Interviewer: The starting design is an antibody Fv against a DUF4254 domain-containing protein from Nocardia.

The target is: MESLPPKHLLLEACRGLAIDGHLVLKCACRLSELHELRLNAAPGSTLDIDRDRAQLVSDIDRWVADELPRAHGSARMHTETVGTVIDRLAQFSALAYLTLTWEPEWVVRDAWRRLSDLAVAYDDLAGEVTAGLCRLPDLSGHHEYE

The Fv is: VH: QVQLLESGAELARPGASVKLSCKASGYTGTFFNIQWVRQRPGQGLEWIGAILAQYDATRYSQKFKGKATLTADTSSSTASMQLSSLASEDSAVYYCARISEPRDYWGQGTSVTVSS VL: DIQMTQSPSSLSASLGGKVTITCKANQDVKNKLAWYQHKPGKGPRLLIYYASKLQSGISSRFSGSGSGRDYSFSISNLEPEDAATYYCLQWPGITFTFGGGTKLEIK

Predicted complex (target, then binder):
């Protein structure tokens, strides 16, 4: 039975660990690397990074559509795709680890709290999606508005 | 008042491992963020890595990946660093620190000597 | 990786004098720079943070300035206790980098 990875495996994947075989974990690892590159990128040099991130988000969403059960028609609709949530998780992971430098303690605490809260929210979403209890929006055409 | 007390001096042979500890006192929170720095004889300070114990989160200088392993135990307020595959170049004084604006706290330093 | 040059590597100065030490990085460090004093047998001591902010309890004889890639640290009215090694530390992104240090002797 296929399922979305739990938050602890995603967080490890964002650190380059525990990425054995699962497409979503591989995408999360790559998203985390892209977010680290983005933090160090010169102004105006992020277009290739953002294109690669968009492809990885699409790859996650395709995997979800292909590998997980369809939600019941009466299931609640979530506001974002799983790929988008995982991209944000990878971003928050990169930012949280950035604070393990010379930042004031309140900055560190806030960044890690935000990451932890999003990871918990992801676990809740992942459980509902895997069980067919949550419908996901079709945002494939949304890029036309941006 | 926060104090960081490091473990005692270590003497080791090449290829061995040692584990250094850093115990915090006067700290009452669950947030425990410890940095590790070394100074080789006649050399400057080098950052090794950091650990945020609450989240078991670590970050390493590229030079020290594979050399240093950081762990921490919030229940005992203790951070530890294991240095593996020791070489003469690893002979140094090792400091733990808690870096926080506007004040930082440093341990007294632990001397590690690697000799054949 | 952030690379930086701290200069001079050593200097000698008279009591009551003034010294200036510089750090130059290979990229903009956005004022994320601190100055430390280190004496043998003791842990380093923070003097200046965010390039120019004096740490609480530190004498105003110590000062820092600079921006971008170029930063300076000065000690005025030198006292015998100022004999030490001084380091800059930079953390502009995902790395921590100490300067090579400046050994100050008081003659």
């Amino acid at each position: 039975m296929e399922s979305l990875p739990p938050k602890h495996l995603l967080l490890e994947a964002c650190r380059g660990l525990a990425i054995d075989g699962h497409l979503v974990l591989k995408c999360a690892c790559r998203l985390s690397e892209l977010h680290e590159l983005r933090l160090n990128a010169a102004p105006g040099s992020t277009l290739d990074i953002d294109r690669d991130r968009a492809q990885l988000v699409s790859d996650i969403d395709r995997w979800v559509a292909d590998e997980l059960p369809r939600a019941h028609g009466s299931a609640r609709m979530h506001t974002e795709t799983v790929g988008t949530v995982i991209d944000r998780l990878a971003q928050f992971s990169a930012l949280a680890y950035l604070t393990l430098t010379w930042e004031p303690e309140w900055v560190v605490r806030d960044a890690w709290r935000r990451l932890s809260d999003l990871a918990v929210a992801y676990d809740d979403l992942a459980g509902e999606v895997t069980a067919g209890l949550c419908r996901l929006p079709d945002l494939s055409g949304h890029h036309e508005y941006e | 008042q926060v104090q960081l007390l490091e473990s005692g001096a270590e003497l080791a042979r090449p290829g061995a491992s040692v584990k250094l500890s850093c115990k915090a006192s006067g700290y009452t929170g669950t947030f425990f963020n410890i940095q590790w720095v070394r100074q080789r004889p006649g050399q400057g300070l080098e950052w090794i890595g950091a650990i945020l114990a609450q989240y078991d989160a670590t970050r390493y200088s590229q030079k020290f990946k594979g050399k240093a392993t950081l762990t921490a135990d919030t229940s005992s307020s203790t951070a530890s660093m294991q240095l593996s595959s020791l070489a003469s170049e690893d002979s140094a004084v090792y400091y733990c620190a808690r870096i926080s604006e506007p004040r930082d706290y440093w341990g007294q330093g632990t001397s590690v000597t690697v000799s054949s | 990786d952030i690379q930086m040059t701290q200069s001079p590597s050593s200097l000698s100065a008279s009591l009551g004098g003034k010294v200036t030490i510089t750090c130059k990085a290979n990229q903009d460090v956005k004022n994320k720079l601190a100055w430390y004093q280190h004496k043998p047998g003791k842990g380093p001591r923070l003097l200046i943070y965010y390039a120019s902010k004096l740490q609480s309890g530190i004498s105003s004889r110590f000062s820092g300035s600079g921006s971008g890639r170029d930063y300076s640290f000065s000690i005025s009215n030198l006292e015998p206790e100022d004999a030490a090694t001084y380091y800059c530390l930079q953390w502009p992104g995902i790395t921590f980098t100490f300067g090579g240090g400046t050994k100050l002797e008081i003659k």

How does it sit?

Designer: Every structure here is a computed model, and every binding outcome is a prediction drawn from those models. Each chain is numbered sequentially, without an antibody numbering scheme.

The Fv covers a target loop, Thr101 to Pro104, and the neighboring helices. Heavy Ile99 and light Tyr36, Leu89, Trp91 and Phe96 surround the loop's Trp102, while heavy CDR-H2 rests on target Tyr97, Leu100 and Trp112. Salt bridges join heavy Arg98 to target Glu105 and light Lys32 to target Glu103.

Interviewer: Take heavy A57V/light L89F. Ala57 lies against target Tyr97 and Trp112, and Leu89 against Trp102. True or false: this mutant would boost affinity.

Designer: False; predicted affinity goes down, and the start remains our baseline. The model cannot place the mutant reliably. Both substitutions add bulk, so crowding is plausible, but either could be responsible.

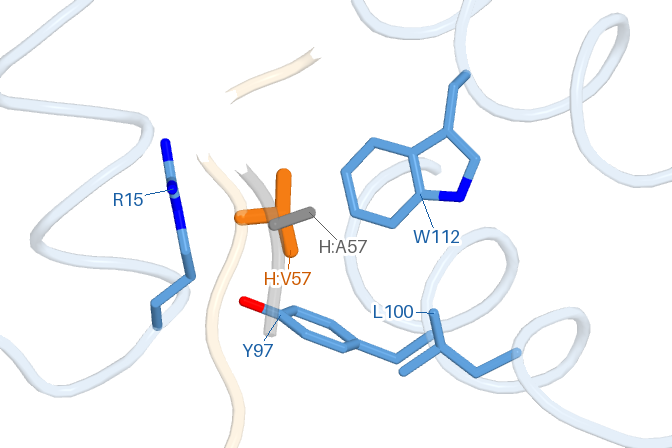
Heavy A57V near target Arg15, Tyr97, Leu100 and Trp112, with the old side chain gray, the new one orange and target residues blue. In every panel, a dashed line is a polar contact in that particular model; the text follows the consensus of the predictions, so the two can differ.

Interviewer: Heavy Ile99, in CDR-H3, touches target Trp102. Will I99N let the binder engage more strongly?

Designer: Yes, more strongly in the model, and it becomes the baseline. Asn99 hydrogen-bonds to the backbone of target Trp102 and Glu103, and its own backbone pairs with that of Glu105. Light Tyr49 and Trp91 also gain contact with the loop. An amide can satisfy exposed backbone groups as isoleucine's side chain cannot, which probably explains the gain.

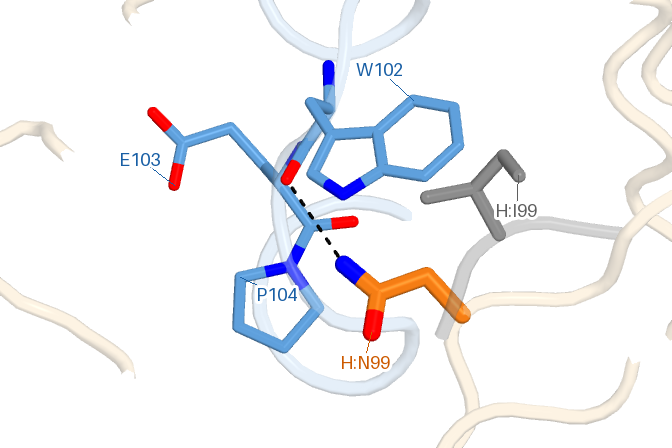
Heavy I99N with target Trp102, Glu103 and Pro104.

Interviewer: Heavy Glu101 meets target Pro104 and Trp106, and light Ile94 meets Asn40 and Leu98. Does heavy E101D/light I94F improve binding?

Designer: Yes, by prediction, and both carry forward. Asp101 keeps the same partners, while Phe94 spreads across target Glu36, Leu39, Ala94, Tyr97 and Leu98. Heavy Asn99 loses its bond to Glu103. The ring's coverage of a largely hydrophobic patch looks helpful, though the substitutions are not tested separately.

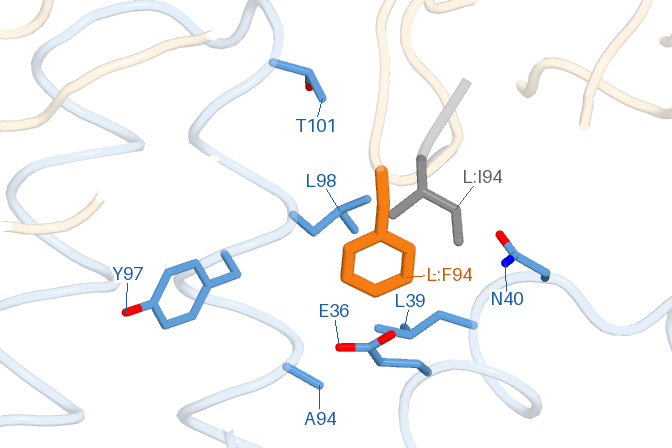
Light I94F with target Glu36, Leu39, Asn40, Ala94, Tyr97, Leu98 and Thr101.

Interviewer: Light Thr95 only grazes target Thr101. Does T95S hurt binding?

Designer: No, predicted binding is essentially unchanged, and the baseline keeps threonine. Serine makes the same faint contact, so the missing methyl seems to matter little.

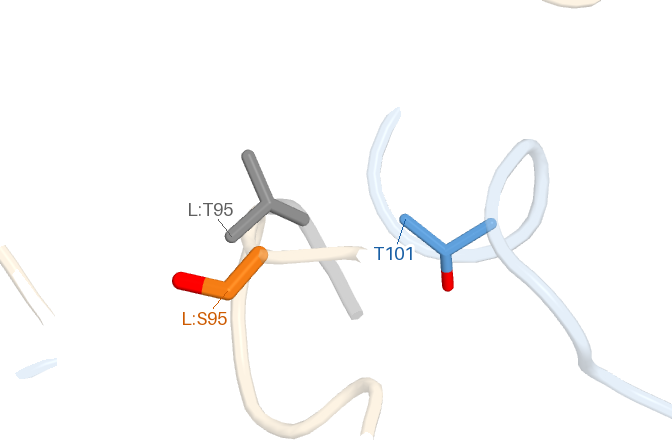
Light T95S beside target Thr101.

Interviewer: Heavy Gly29, in CDR-H1, has no consistent contact with the target. True or false: G29D would boost affinity.

Designer: True, computed affinity goes up, and Asp29 joins the baseline. It forms a salt bridge with target Arg109, and heavy Asn99 recovers its bond to Glu103. The likely benefit is a complementary charge at a previously unused position.

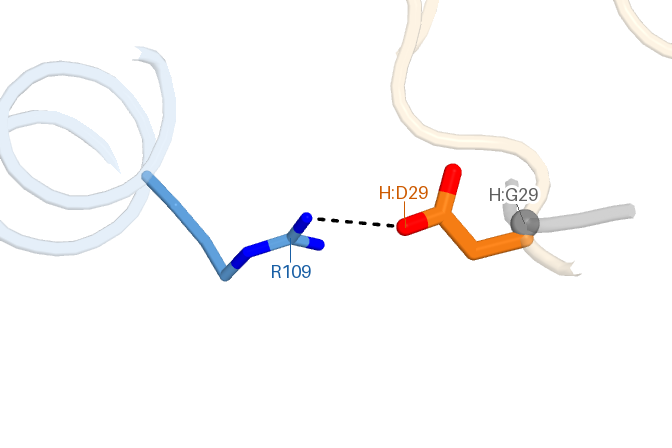
Heavy G29D with target Arg109.

Interviewer: Light Trp91 rests on target Thr101 and Trp102 and hydrogen-bonds to Glu103. Will W91H let the binder engage more strongly?

Designer: No, less strongly, the model says. His91 still touches Trp102 and makes a backbone hydrogen bond with Thr101, but the bond to Glu103 disappears. Light Tyr49 and Tyr50 lose their hydrogen bonds to the loop too. Tryptophan's larger ring system may support that whole network.

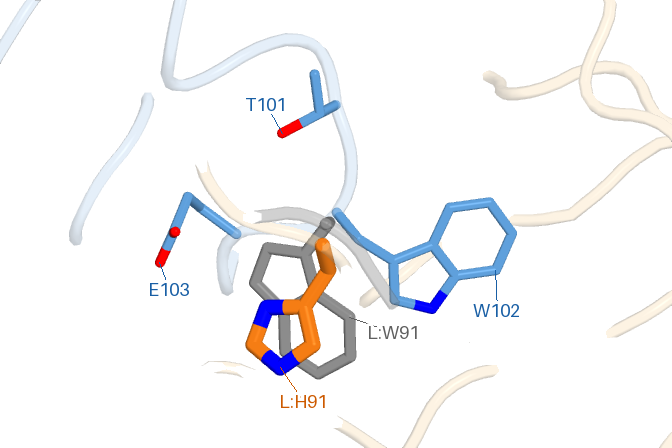
Light W91H with target Thr101, Trp102 and Glu103.

Interviewer: Light Phe96 also sits against target Thr101 and Trp102. Does F96D improve binding?

Designer: No, it makes predicted binding far worse. Aspartate hardly reaches either residue, and heavy Asn99 loses its bonds to target Glu103 and Glu105. Replacing an aromatic wall of the Trp102 pocket with a short, charged group probably costs both packing and the energy of shedding water.

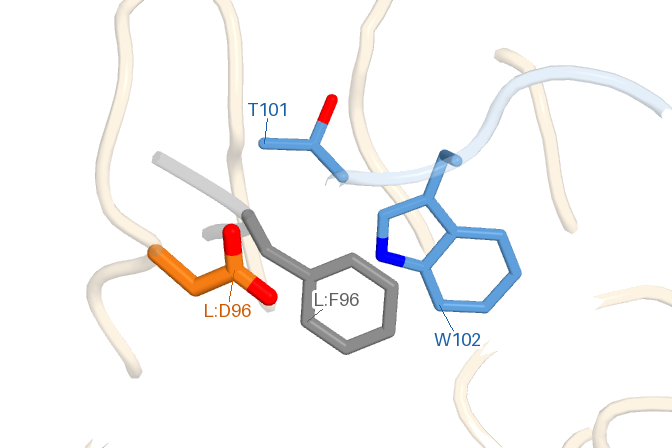
Light F96D with target Thr101 and Trp102.

Interviewer: Heavy Tyr55 contacts target Trp112 and Ser116, while light Phe94 covers Glu36, Leu39, Tyr97 and Leu98. Does heavy Y55I/light F94L hurt binding?

Designer: Yes, it hurts modeled binding badly. Ile55 retains only Trp112, and Leu94 only Glu36 and Leu98. Both aliphatic side chains cover less than the rings they replace, a plausible cause, but I cannot divide the loss between them.

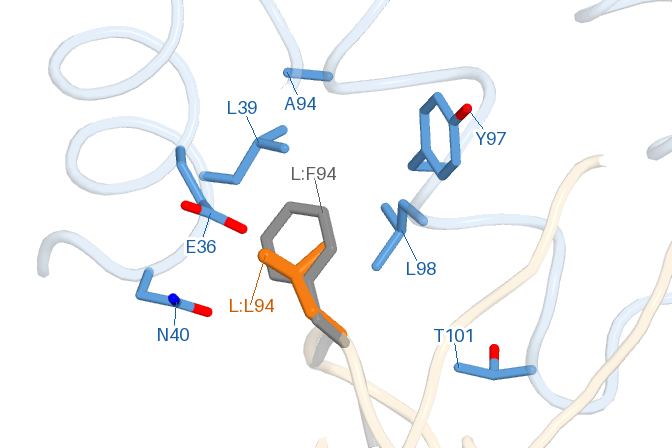
Light F94L with target Glu36, Leu39, Asn40, Ala94, Tyr97, Leu98 and Thr101.

Interviewer: Heavy Arg59 lies along target Tyr97 and Leu100. True or false: R59Q would boost affinity.

Designer: False; predicted affinity drops sharply. No dependable pose emerges, so contacts cannot explain it. Glutamine is shorter and uncharged, and either difference could matter.

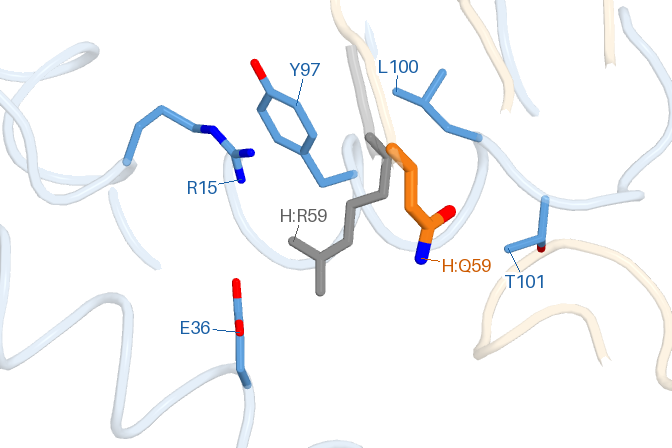
Heavy R59Q laid onto the baseline's pose, with target Arg15, Glu36, Tyr97, Leu100 and Thr101.

Interviewer: Heavy Ser100 hydrogen-bonds to target Glu105, and light Trp91 contacts Thr101, Trp102 and Glu103. Will heavy S100D/light W91H let the binder engage more strongly?

Designer: No, it is predicted to engage less strongly. Asp100 puts a negative charge beside Glu105, heavy Asn99 loses its backbone pairing with that residue, and His91 again lacks the bond to Glu103. Repulsion may contribute, but W91H is already unfavorable alone.

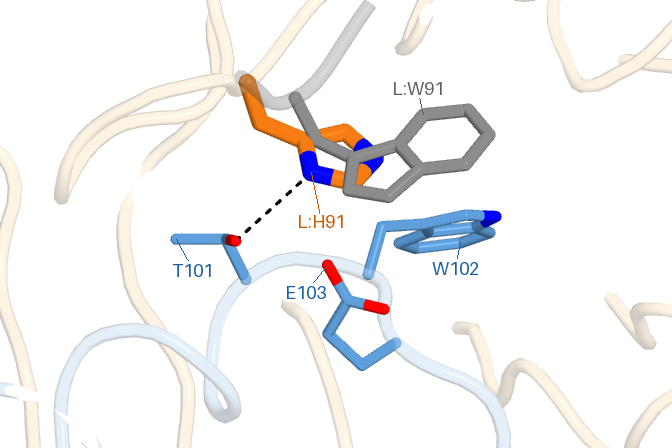
Light W91H in the double mutant, with target Thr101, Trp102 and Glu103.

Interviewer: Heavy Leu52 nestles against target Leu100, Val108 and Trp112. Does L52W improve binding?

Designer: No, computed binding is much worse, and the model finds no convincing placement. My inference is that tryptophan is too large for a hydrophobic space that leucine already fills.

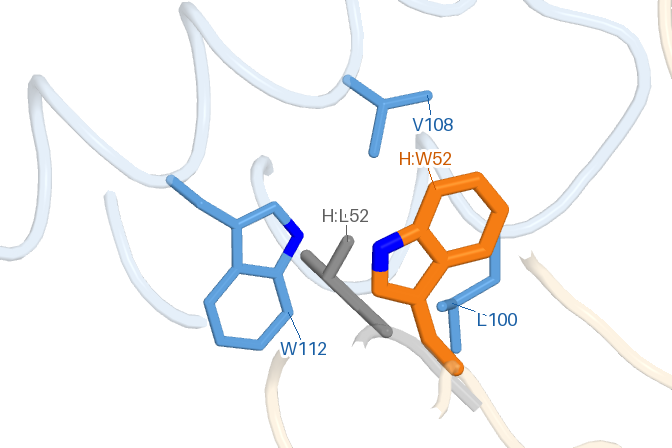
Heavy L52W with target Leu100, Val108 and Trp112.

Interviewer: Does heavy S100D/light T95S hurt binding? The serine bonds to target Glu105, and the threonine brushes Thr101.

Designer: Yes, predicted binding suffers greatly, and the pose is uncertain. T95S alone is neutral on an earlier baseline, so suspicion falls on Asp100 facing the acidic Glu105, although S100D is never tested by itself.

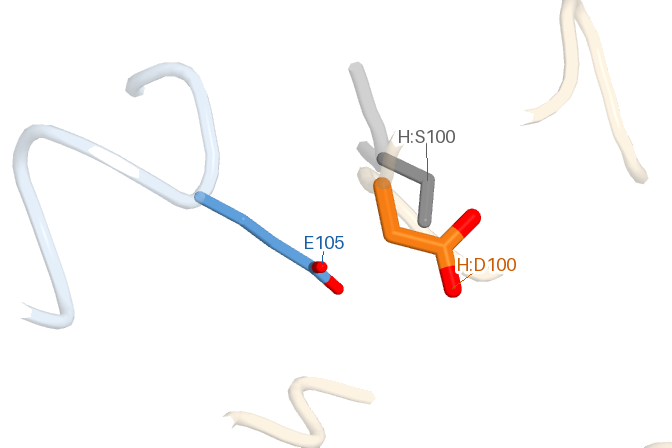
Heavy S100D laid onto the baseline's pose, with target Glu105.

Interviewer: Light Leu89 touches target Trp102. True or false: L89T would boost affinity.

Designer: False; modeled affinity falls steeply. The Fv adopts a different pose, in which Thr89 has no lasting target contact. A smaller, more polar side chain may leave the Trp102 pocket poorly lined.

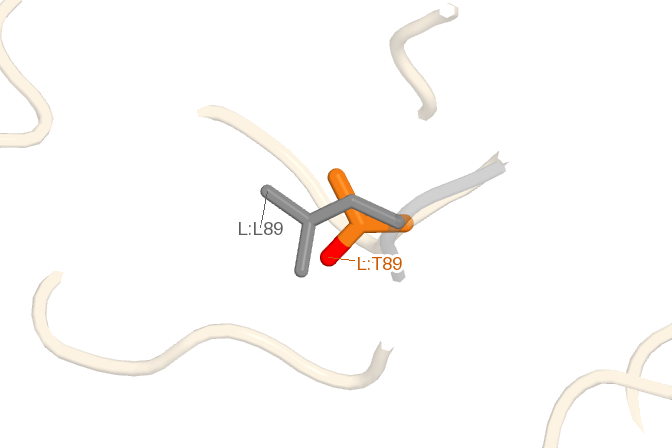
Light L89T with the baseline laid onto the mutant's pose, where no target residue is close enough to draw.

Interviewer: Back to light Trp91, against target Thr101, Trp102 and Glu103. Will W91Y let the binder engage more strongly?

Designer: No, far less strongly in the prediction. Tyr91 just skims Trp102, and light Tyr49 loses its hold on Trp102 and Pro104. Heavy Trp106 and light Tyr36 gain packing against Trp102, evidently without compensating. Since histidine also falls short, the site seems to need tryptophan's particular size and hydrogen-bonding geometry.

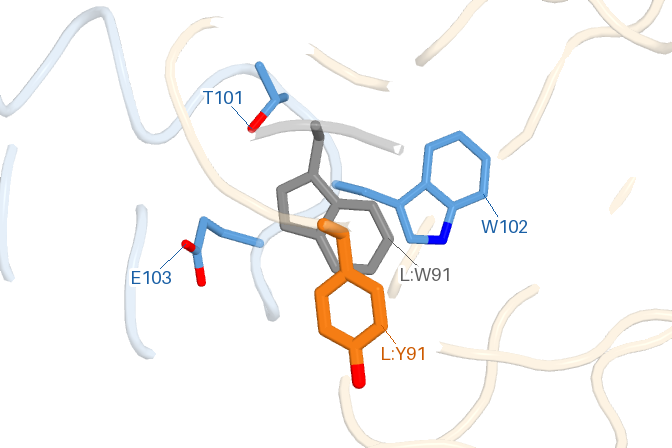
Light W91Y with target Thr101, Trp102 and Glu103.

Interviewer: Light Gly93 makes faint contact with target Asn40, Leu98 and Thr101. Does G93S improve binding?

Designer: No, it makes predicted binding worse. Ser93 grazes only Leu98, and heavy Asn99 loses its backbone pairing with target Glu105. Glycine may permit a CDR-L3 shape that serine disfavors, but these contacts do not settle it.

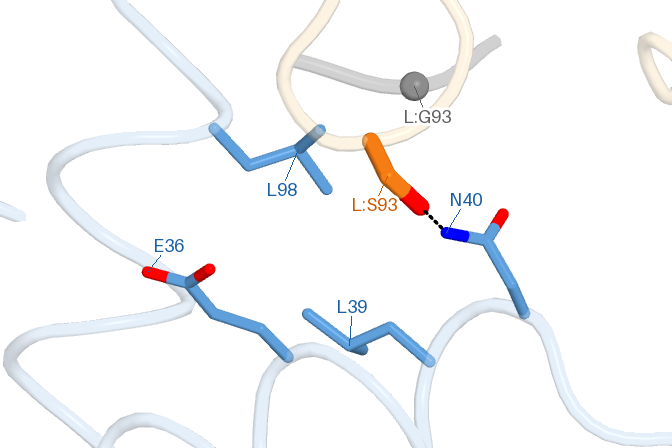
Light G93S with target Glu36, Leu39, Asn40 and Leu98.

Interviewer: Which design comes out best overall?

Designer: The baseline carrying heavy G29D/I99N/E101D and light I94F. It is predicted to bind far better than the start, with a confidently modeled interface.

Its sequence is: VH: QVQLLESGAELARPGASVKLSCKASGYTDTFFNIQWVRQRPGQGLEWIGAILAQYDATRYSQKFKGKATLTADTSSSTASMQLSSLASEDSAVYYCARNSDPRDYWGQGTSVTVSS VL: DIQMTQSPSSLSASLGGKVTITCKANQDVKNKLAWYQHKPGKGPRLLIYYASKLQSGISSRFSGSGSGRDYSFSISNLEPEDAATYYCLQWPGFTFTFGGGTKLEIK

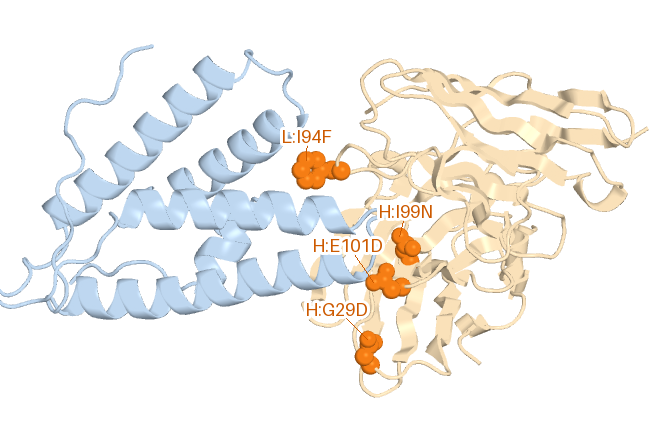
The final complex, with the target pale blue, the binder pale orange and side chains that differ from the start as orange spheres.

Interviewer: What does this target want from a binder?

Designer: The predictions favor a snug pocket around target Trp102, lined by leucine at light 89, tryptophan at light 91 and phenylalanine at light 96, with asparagine at heavy 99 bonding to the loop's backbone.

On the helices, they favor keeping heavy Leu52 and Arg59 and, less certainly because the evidence comes from double mutants, a small residue at heavy 57 and aromatic rings at heavy 55 and light 94. The preferred designs also match charges: heavy Asp29 with target Arg109, heavy Arg98 with Glu105, and light Lys32 with Glu103.

They argue against shrinking the pocket's side chains or adding charge there, enlarging heavy 52, replacing light Gly93 with serine and, probably, putting an acid at heavy 100 beside target Glu105.